# Antibody Fv variants against a Butyrivibrio ferric uptake regulator family protein

The target is a ferric uptake regulator family protein from Butyrivibrio.

Target (residues unprefixed): MSNEFVISLLKDKGFRITKQRKLIIDIILSSDGASCKEIYHKVSAKDKTVGSATVYRMIRLLEDIGVLKHVDMIALQGR

Starting Fv (heavy chain H: and light chain L:, each numbered sequentially): VH: EVQLVESGGGLVQPGGSLRLSCAASGFTFSLFHMNWVRQAPGKGLEWVGQIKTKLNSYTTHYAESVKGRFTISRDDSKNSLYLQMNSLKTEDTAVYYCARLPFGGVLVDYWGQGTTVTVSS VL: DIVMTQTPLSLSVTPGQPASISCKSSQSFLEDYSFLFINWVLQKPGQSPQRLIYEASNRDSGVPDRFSGSGSGTDFTLKISRVEAEDVGVYYCMQSFKGPTFGQGTKLEIK

Folding the sequences together gives this model.
Amino acid sequence: MSNEFVISLLKDKGFRITKQRKLIIDIILSSDGASCKEIYHKVSAKDKTVGSATVYRMIRLLEDIGVLKHVDMIALQGR
Amino acid sequence: EVQLVESGGGLVQPGGSLRLSCAASGFTFSLFHMNWVRQAPGKGLEWVGQIKTKLNSYTTHYAESVKGRFTISRDDSKNSLYLQMNSLKTEDTAVYYCARLPFGGVLVDYWGQGTTVTVSS
Amino acid sequence: DIVMTQTPLSLSVTPGQPASISCKSSQSFLEDYSFLFINWVLQKPGQSPQRLIYEASNRDSGVPDRFSGSGSGTDFTLKISRVEAEDVGVYYCMQSFKGPTFGQGTKLEIK
């Protein structure tokens, strides 16, 4: 599933895609098999102002819409 | 303006069947999971079940109290949500709400006005 | 299933006095970020339910600032600093993490 498709889907559902949210989405989608903590570490390394709750919120949102599988680790769907 | 309008409620005997419908308008229905929530007379809210979107393969989930008896379906071309209720029991008597429940802080929940199902002999 | 337990189930409050409602979940979720999925819903007499608080502490649009939510882990609280007549109804906590579940409801009445 492409970054562009995911971003478009979120916009259609009424979410604003900020610079922070795009960063988080890009890291999640490039990190198949990573833990939630590993994702947070990668995001924090690029933008220290992003809190862990914001990252976990995005992971759960992507799982809810079907981009991610419901697991403790990032599992991309529809590849 | 968002609207969710339930219909199909009525009086039915125990063991009977009934099909509820919900017509949605004012939002892109096909992009959202849809839910049924019920409220027995004088009681609290009880989630009944959910049907997910096409991207989620239209998977369904049900409260334990209705598993095997109730079936949720949707028709995205008609912006419609359905609840098939079989083997009805007196404890299924309730107002049934069609709902888009909140997920994440940016979505606003939407509830219909409800349709009444009465199960009695 | 995640069970949500509210206390008390009924409140009778003198106008202008504070009220507090407790909600406890049977388990925490998402590495203790449960608060992201905790909502408070108000059902006024004769009306459909409406969301009041989302993410445990954020007021929905149009909700007066006398309403505040707090909590983390498994314990969440809704407070009304000064109860008004328009606040009567049934308050539900709910989790939206997994197969949404509601607390039993707390009926708020004016004494």

Every structure and effect reported here rests on computed predictions of the interface, not on measurement.

## Step 1: H:N56R + L:E55S

H:N56 in CDR-H2 grazes target residues E63 to G66, while L:E55 in CDR-L2 forms a salt bridge with R57. The predicted interaction suffers greatly, and the starting Fv remains the working design. The variant cannot be placed reliably on the target. Loss of the salt bridge is a plausible cause, but the two mutations are not separated.

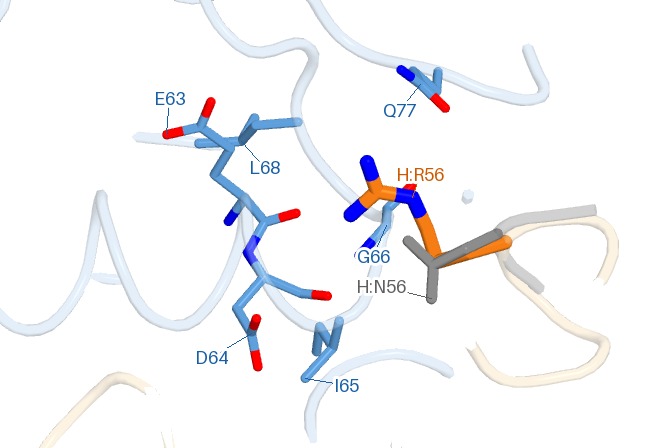
H:N56R overlaid on the earlier pose near E63 to G66, with the old side chain gray, the new one orange and target residues blue. Here and below, any dashes link polar atoms that lie close in one sampled model; the text goes by what most predictions agree on, which may be fewer bonds.

## Step 2: L:Y33D

L:Y33 in CDR-L1 lies against S52, A53 and Y56 on a target helix and hydrogen-bonds to S52. Following L:Y33D, predicted binding is reduced, so tyrosine stays. The new pose is uncertain, but a short, charged aspartate probably cannot cover the surface that the ring does.

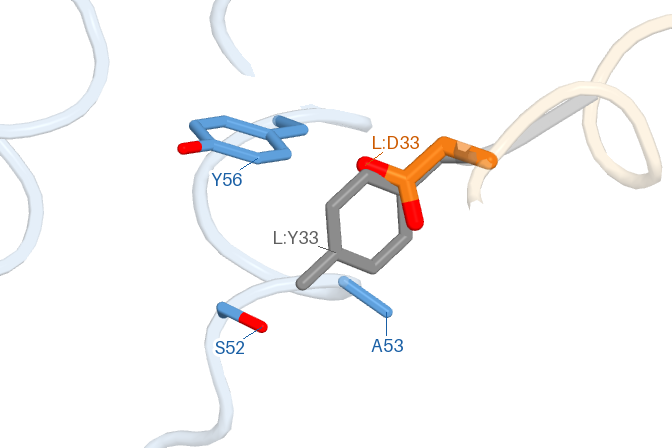
L:Y33D overlaid on the earlier pose, beside S52, A53 and Y56.

## Step 3: L:E31D

L:E31 in CDR-L1 has no consistent contact with the target. With L:E31D in place, the target is predicted to be engaged better, and the mutation joins the working design. Aspartate keeps the charge on a shorter side chain and also lacks a steady partner, so contacts do not explain the gain.

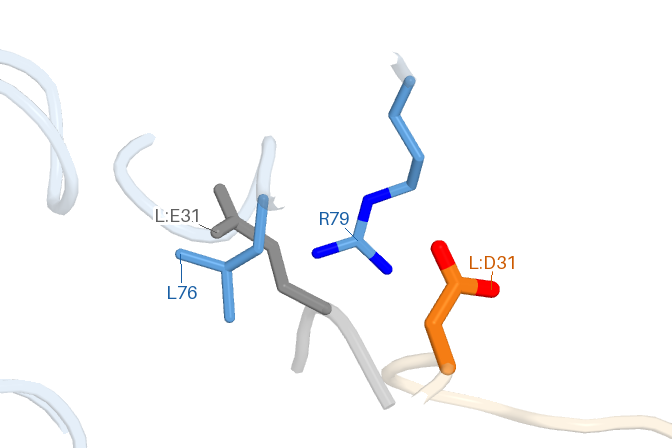
L:E31D near L76 and R79, with the earlier binder overlaid on the new pose.

## Step 4: H:T53Y

H:T53 in CDR-H2 makes no stable contact with the target. With tyrosine there, the binder ends up binding better in the model, and the mutation is kept. H:Y53 rests against K13 and I65 and hydrogen-bonds to the I65 backbone. The larger side chain appears to reach nonpolar surface, on isoleucine and the lysine's carbon chain, that threonine cannot.

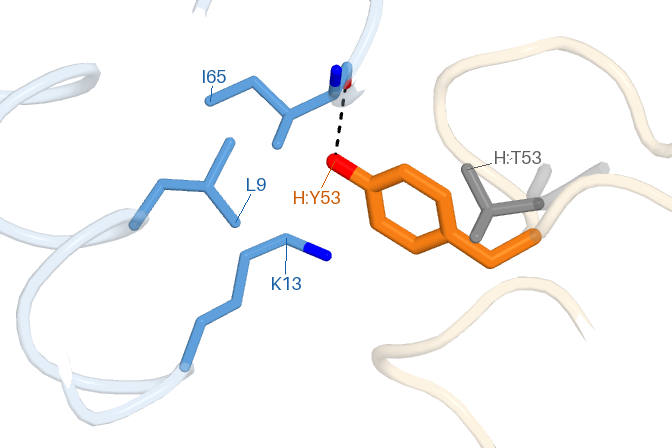
H:T53Y with L9, K13 and I65.

## Step 5: H:Y53Q

Glutamine replaces the tyrosine that now contacts K13 and I65. The H:Y53Q variant is predicted to bind far worse, and tyrosine is retained. Glutamine preserves the hydrogen bond to the I65 backbone but loses the packing against both residues, suggesting that the ring's surface is what matters here.

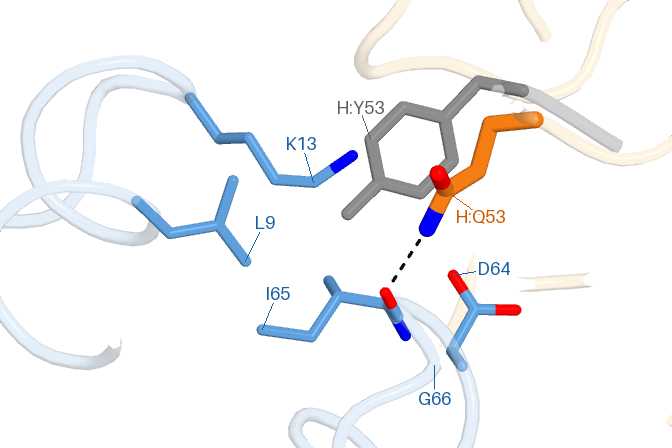
H:Y53Q with L9, K13, D64, I65 and G66.

## Step 6: L:L36K + L:E55M

L:L36 in CDR-L1 and L:E55 both lie against R57, the glutamate pairing with its charge. The modelled interaction suffers severely, and neither mutation is kept. L:K36 finds no steady contact, and L:M55 touches R57 and R60 without a salt bridge. The pose shifts, bringing CDR-H2 onto F5 and G66 at the cost of heavy-chain packing on K13 and L61. Both removing a negative charge and adding a positive one near R57 could contribute.

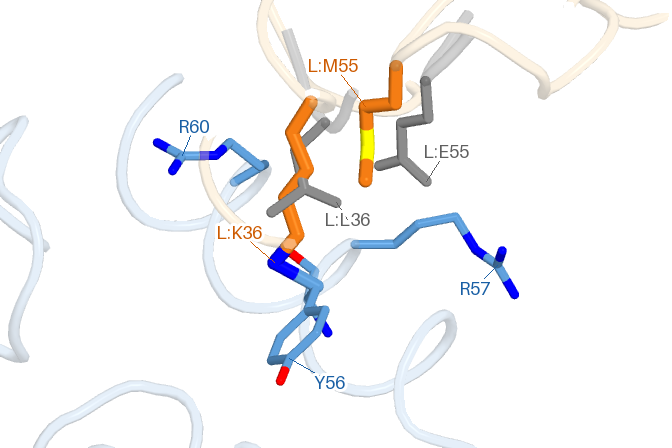
L:L36K + L:E55M near Y56, R57 and R60, with the earlier binder overlaid on the new pose.

## Step 7: L:Y33H

Histidine replaces the tyrosine covering S52, A53 and Y56. Following L:Y33H, computed binding is essentially unaltered, and the working design keeps tyrosine. Histidine loses A53 but retains the S52 hydrogen bond and packing on S52 and Y56. Nearby, L:L30 reaches V71, and L:D31 reaches K37 and Y56. Given the aspartate result, this position seems to prefer a ring that can hydrogen-bond.

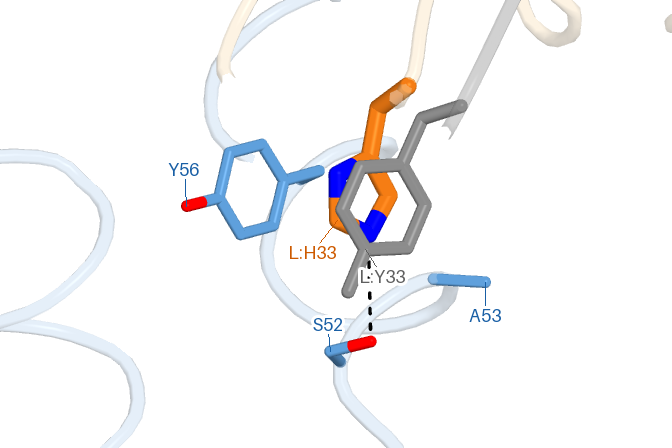
L:Y33H with S52, A53 and Y56.

## Step 8: H:L31F

H:L31 in CDR-H1 sits against D12 and K13, and its backbone hydrogen-bonds to K13. With H:L31F in place, predicted engagement is much poorer than for the working design, so leucine stays. Phenylalanine keeps the hydrogen bond and the D12 contact but no longer packs against K13. Its rigid ring may fit this helix end less well than leucine does.

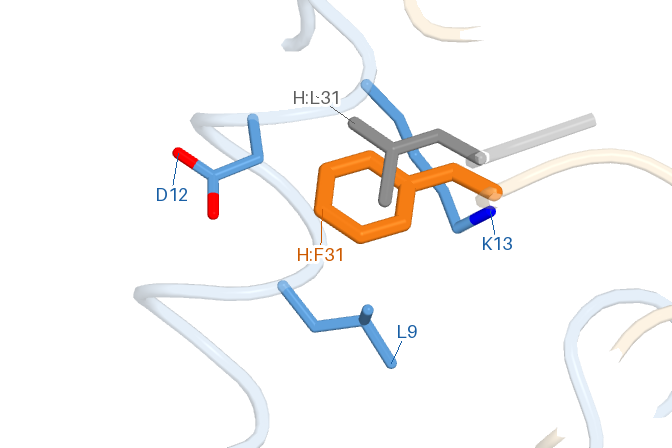
H:L31F with L9, D12 and K13.

## Step 9: H:F32M + L:F97Y

H:F32 in CDR-H1 leans on K13, while L:F97 in CDR-L3 meets R60 through packing and a backbone hydrogen bond. The binder ends up with far weaker predicted binding, and the pair is dropped. H:M32 only brushes K13, and L:Y97 has no stable contact. Both sites loosen, so either mutation could be responsible.

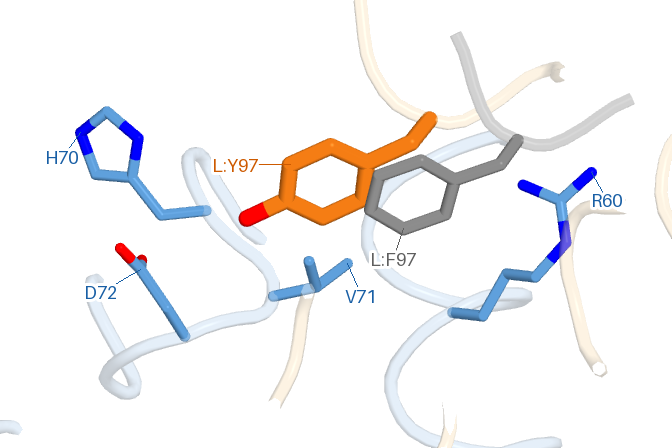
L:F97Y with R60, H70, V71 and D72.

## Step 10: L:L36Y + L:F97Y

Tyrosines replace L:L36, which touches R57, and L:F97, which touches R60. This variant is expected to bind worse and is not carried forward. L:Y36 leaves R57 for A53, hydrogen-bonding to its backbone. L:Y97 stays against R60 but loses the backbone hydrogen bond, and H:L55 picks up G66. The new contacts apparently do not make up for those lost at the arginines.

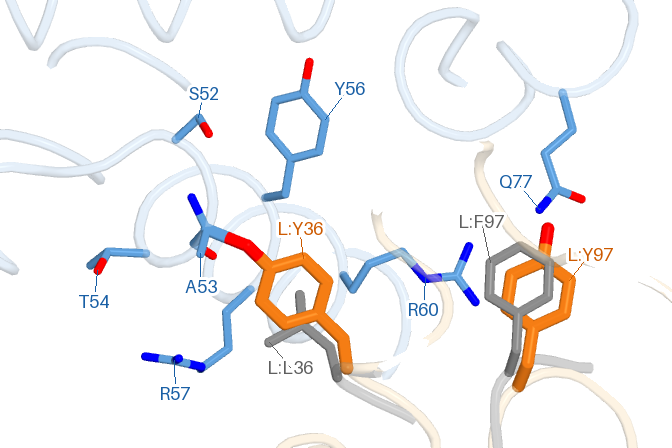
L:L36Y + L:F97Y with target residues including A53, Y56, R57 and R60.

## Step 11: L:D31E

L:D31, which has no steady target partner, reverts to glutamate. The predicted interaction benefits, and glutamate returns to the working design. L:E31 only skims Y56 and G78, while H:L107 gains contact with G14. The opposite exchange is favored in step 3, before H:T53Y, so the effect may reflect context or variation between predictions. The contacts establish no preference for either acid.

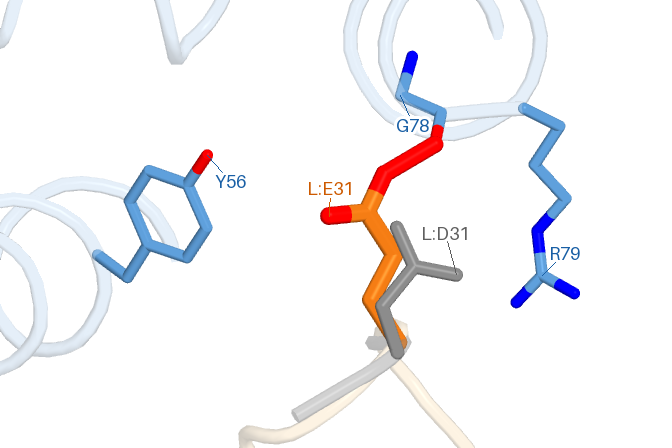
L:D31E with Y56, G78 and R79.

## Step 12: L:L36E

Glutamate replaces the leucine lying against R57. Following L:L36E, modelled binding is reduced, and leucine is retained. L:E36 packs against R57 and forms a salt bridge with it, but L:E55 loses its own packing there. The two acids may compete for one arginine, so an added charge pair need not help.

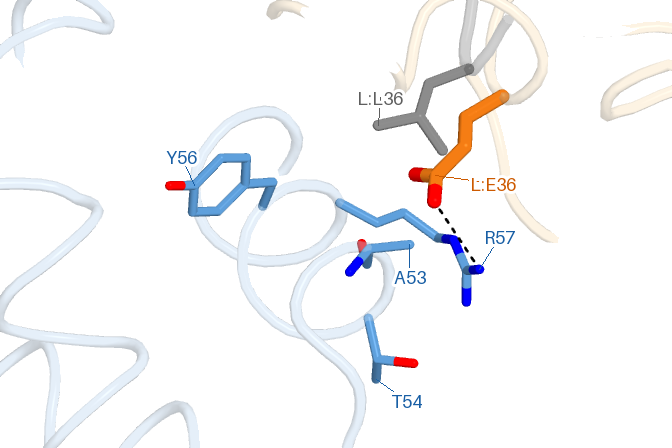
L:L36E with A53, T54, Y56 and R57.

## Step 13: L:F97Y

L:F97, resting on R60, is now mutated alone. With L:F97Y in place, the target is predicted to be engaged about as well as by the working design, which keeps phenylalanine. Tyrosine still lies against R60, and its hydroxyl seems to add little. This points to H:F32M and L:L36Y as the likelier liabilities in steps 9 and 10, although those variants also carry L:D31.

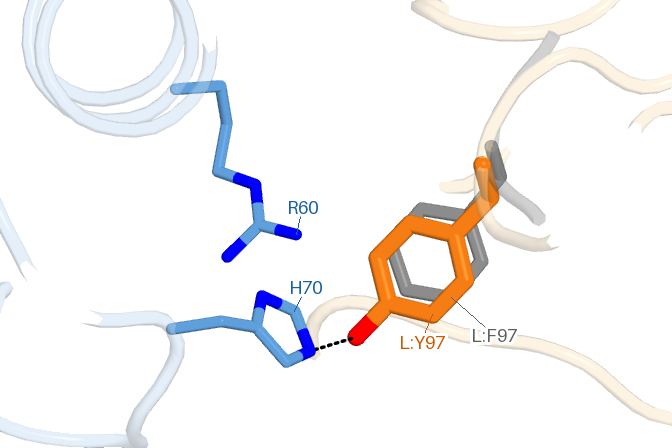
L:F97Y with R60 and H70.

## Step 14: L:F29W

L:F29 in CDR-L1 has no regular contact with the target. With tryptophan there, the binder ends up binding about as well as before in the model, and the mutation is not adopted. L:W29 finds no steady partner either, which probably explains why ring size makes little difference.

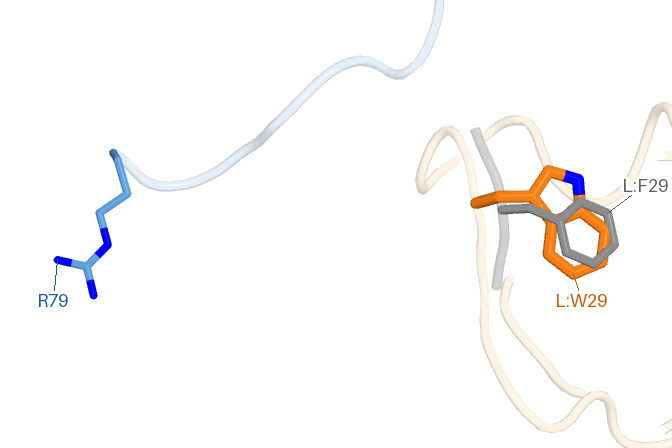
L:F29W with R79.

## Step 15: H:L107P + L:L30V

H:L107 in CDR-H3 covers the target loop residues G14 and F15, while L:L30 in CDR-L1 spans Y56 and R60. The variant is predicted to bind worse and is set aside. Proline loses the loop contacts, valine keeps only Y56, and L:F37 gains contact with Y56. Proline may also constrain the CDR-H3 backbone unfavorably, but its effect is not isolated.

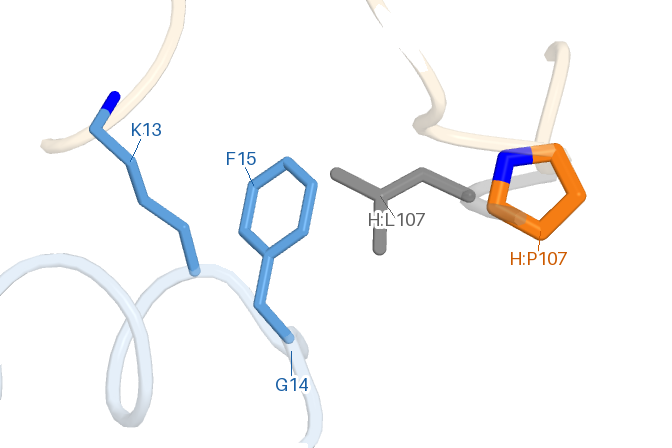
H:L107P with K13, G14 and F15.

## Step 16: H:G104K

H:G104 in CDR-H3 makes glancing contact with F15. The computed interaction suffers greatly with lysine there, so glycine stays. H:K104 only grazes L61, and the contacts alone do not explain so large a loss. A long, charged side chain may be poorly accommodated beside the nonpolar F15 and L61, or the loop may need glycine's flexibility.

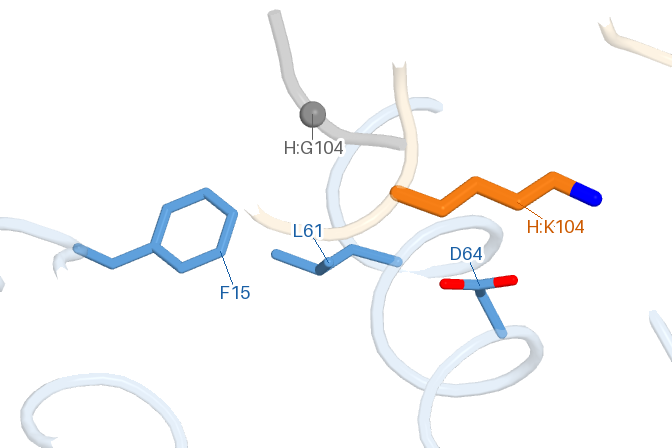
H:G104K with F15, L61 and D64.

## Step 17: L:E55L

Leucine replaces the glutamate paired with R57. Following L:E55L, predicted binding is sharply reduced, and glutamate is retained. Leucine touches R57 and R60 but cannot form a salt bridge. As in step 6, the pose shifts and CDR-H2 gains F5 and G66. Meanwhile, H:Y53 loses its packing on K13, H:F103 its packing on R60, and H:N56 its hydrogen bond to the D64 backbone. Every variant lacking L:E55 fares much worse, suggesting that the charge pair anchors the pose.

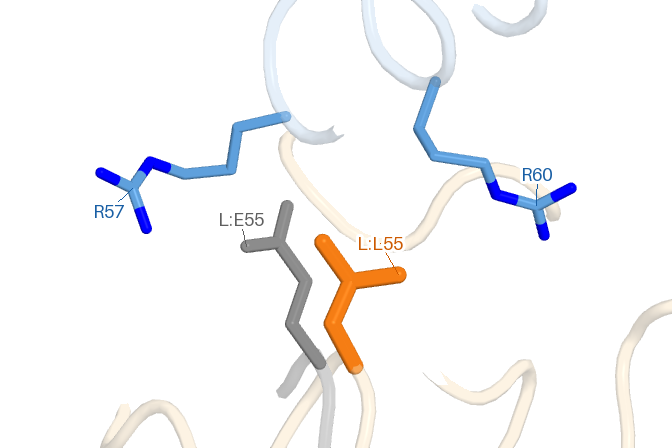
L:E55L near R57 and R60, with the earlier binder overlaid on the new pose.

## Step 18: H:V106S + L:L30G

H:V106 in CDR-H3 rests on F15, and L:L30 on Y56 and R60. The variant is predicted to bind better and becomes the working design. H:S106 and L:G30 only brush F15 and Y56, respectively, while L:F37 gains packing against Y56. That contact also appears in step 15, so it does not explain the gain by itself. Smaller side chains may let the loops settle more comfortably, but neither mutation can be credited alone.

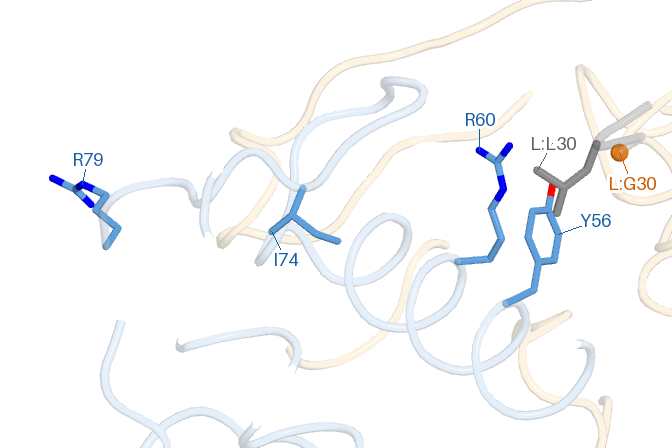
L:L30G with Y56, R60, I74 and R79.

## The resulting design: H:T53Y + H:V106S + L:L30G

The best design overall carries these three mutations and is predicted to bind far better than the starting Fv, with a confidently modelled interface.

Final Fv: VH: EVQLVESGGGLVQPGGSLRLSCAASGFTFSLFHMNWVRQAPGKGLEWVGQIKYKLNSYTTHYAESVKGRFTISRDDSKNSLYLQMNSLKTEDTAVYYCARLPFGGSLVDYWGQGTTVTVSS VL: DIVMTQTPLSLSVTPGQPASISCKSSQSFGEDYSFLFINWVLQKPGQSPQRLIYEASNRDSGVPDRFSGSGSGTDFTLKISRVEAEDVGVYYCMQSFKGPTFGQGTKLEIK

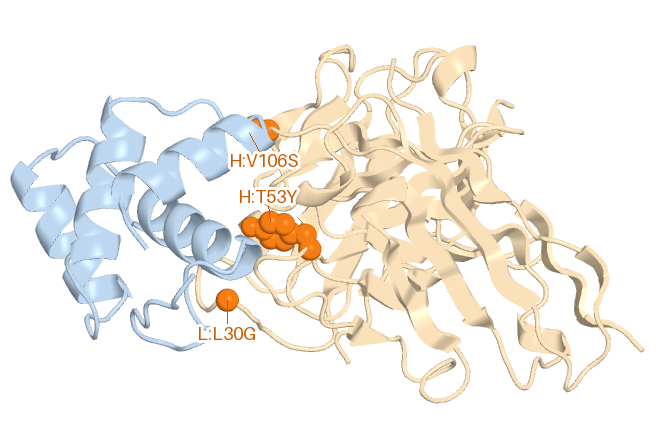
The final complex, with the target pale blue, the binder pale orange and the side chains that differ from the start as orange spheres.

## What the predictions favor

Along the target helix bearing R57, the predictions favor a single acidic partner for that arginine, L:E55, with leucine retained at L:L36. They also favor a hydrogen-bonding ring at L:Y33, tyrosine or histidine, over S52 and Y56. R60 is met by the aromatic L:F37, H:F103 and L:F97, the last of which tolerates tyrosine.

Around K13 and I65, they favor nonpolar packing from leucine at H:L31 and rings at H:Y53 and probably H:F32. H:L107 covers G14 and F15, and H:H33 hydrogen-bonds to D64. The roles of H:H33, H:F103 and L:F37 rest on modelled contacts alone, as none is varied. The small residues H:S106 and L:G30 are favored as a pair.

The predictions disfavor removing the charge of L:E55, adding a second acid at L:L36, or trading the rings of H:Y53 and L:Y33 for nonaromatic polar side chains. Phenylalanine at H:L31 and lysine at H:G104 are also disfavored. Lysine or tyrosine at L:L36 and proline at H:L107 warrant caution, though each is seen only alongside another mutation.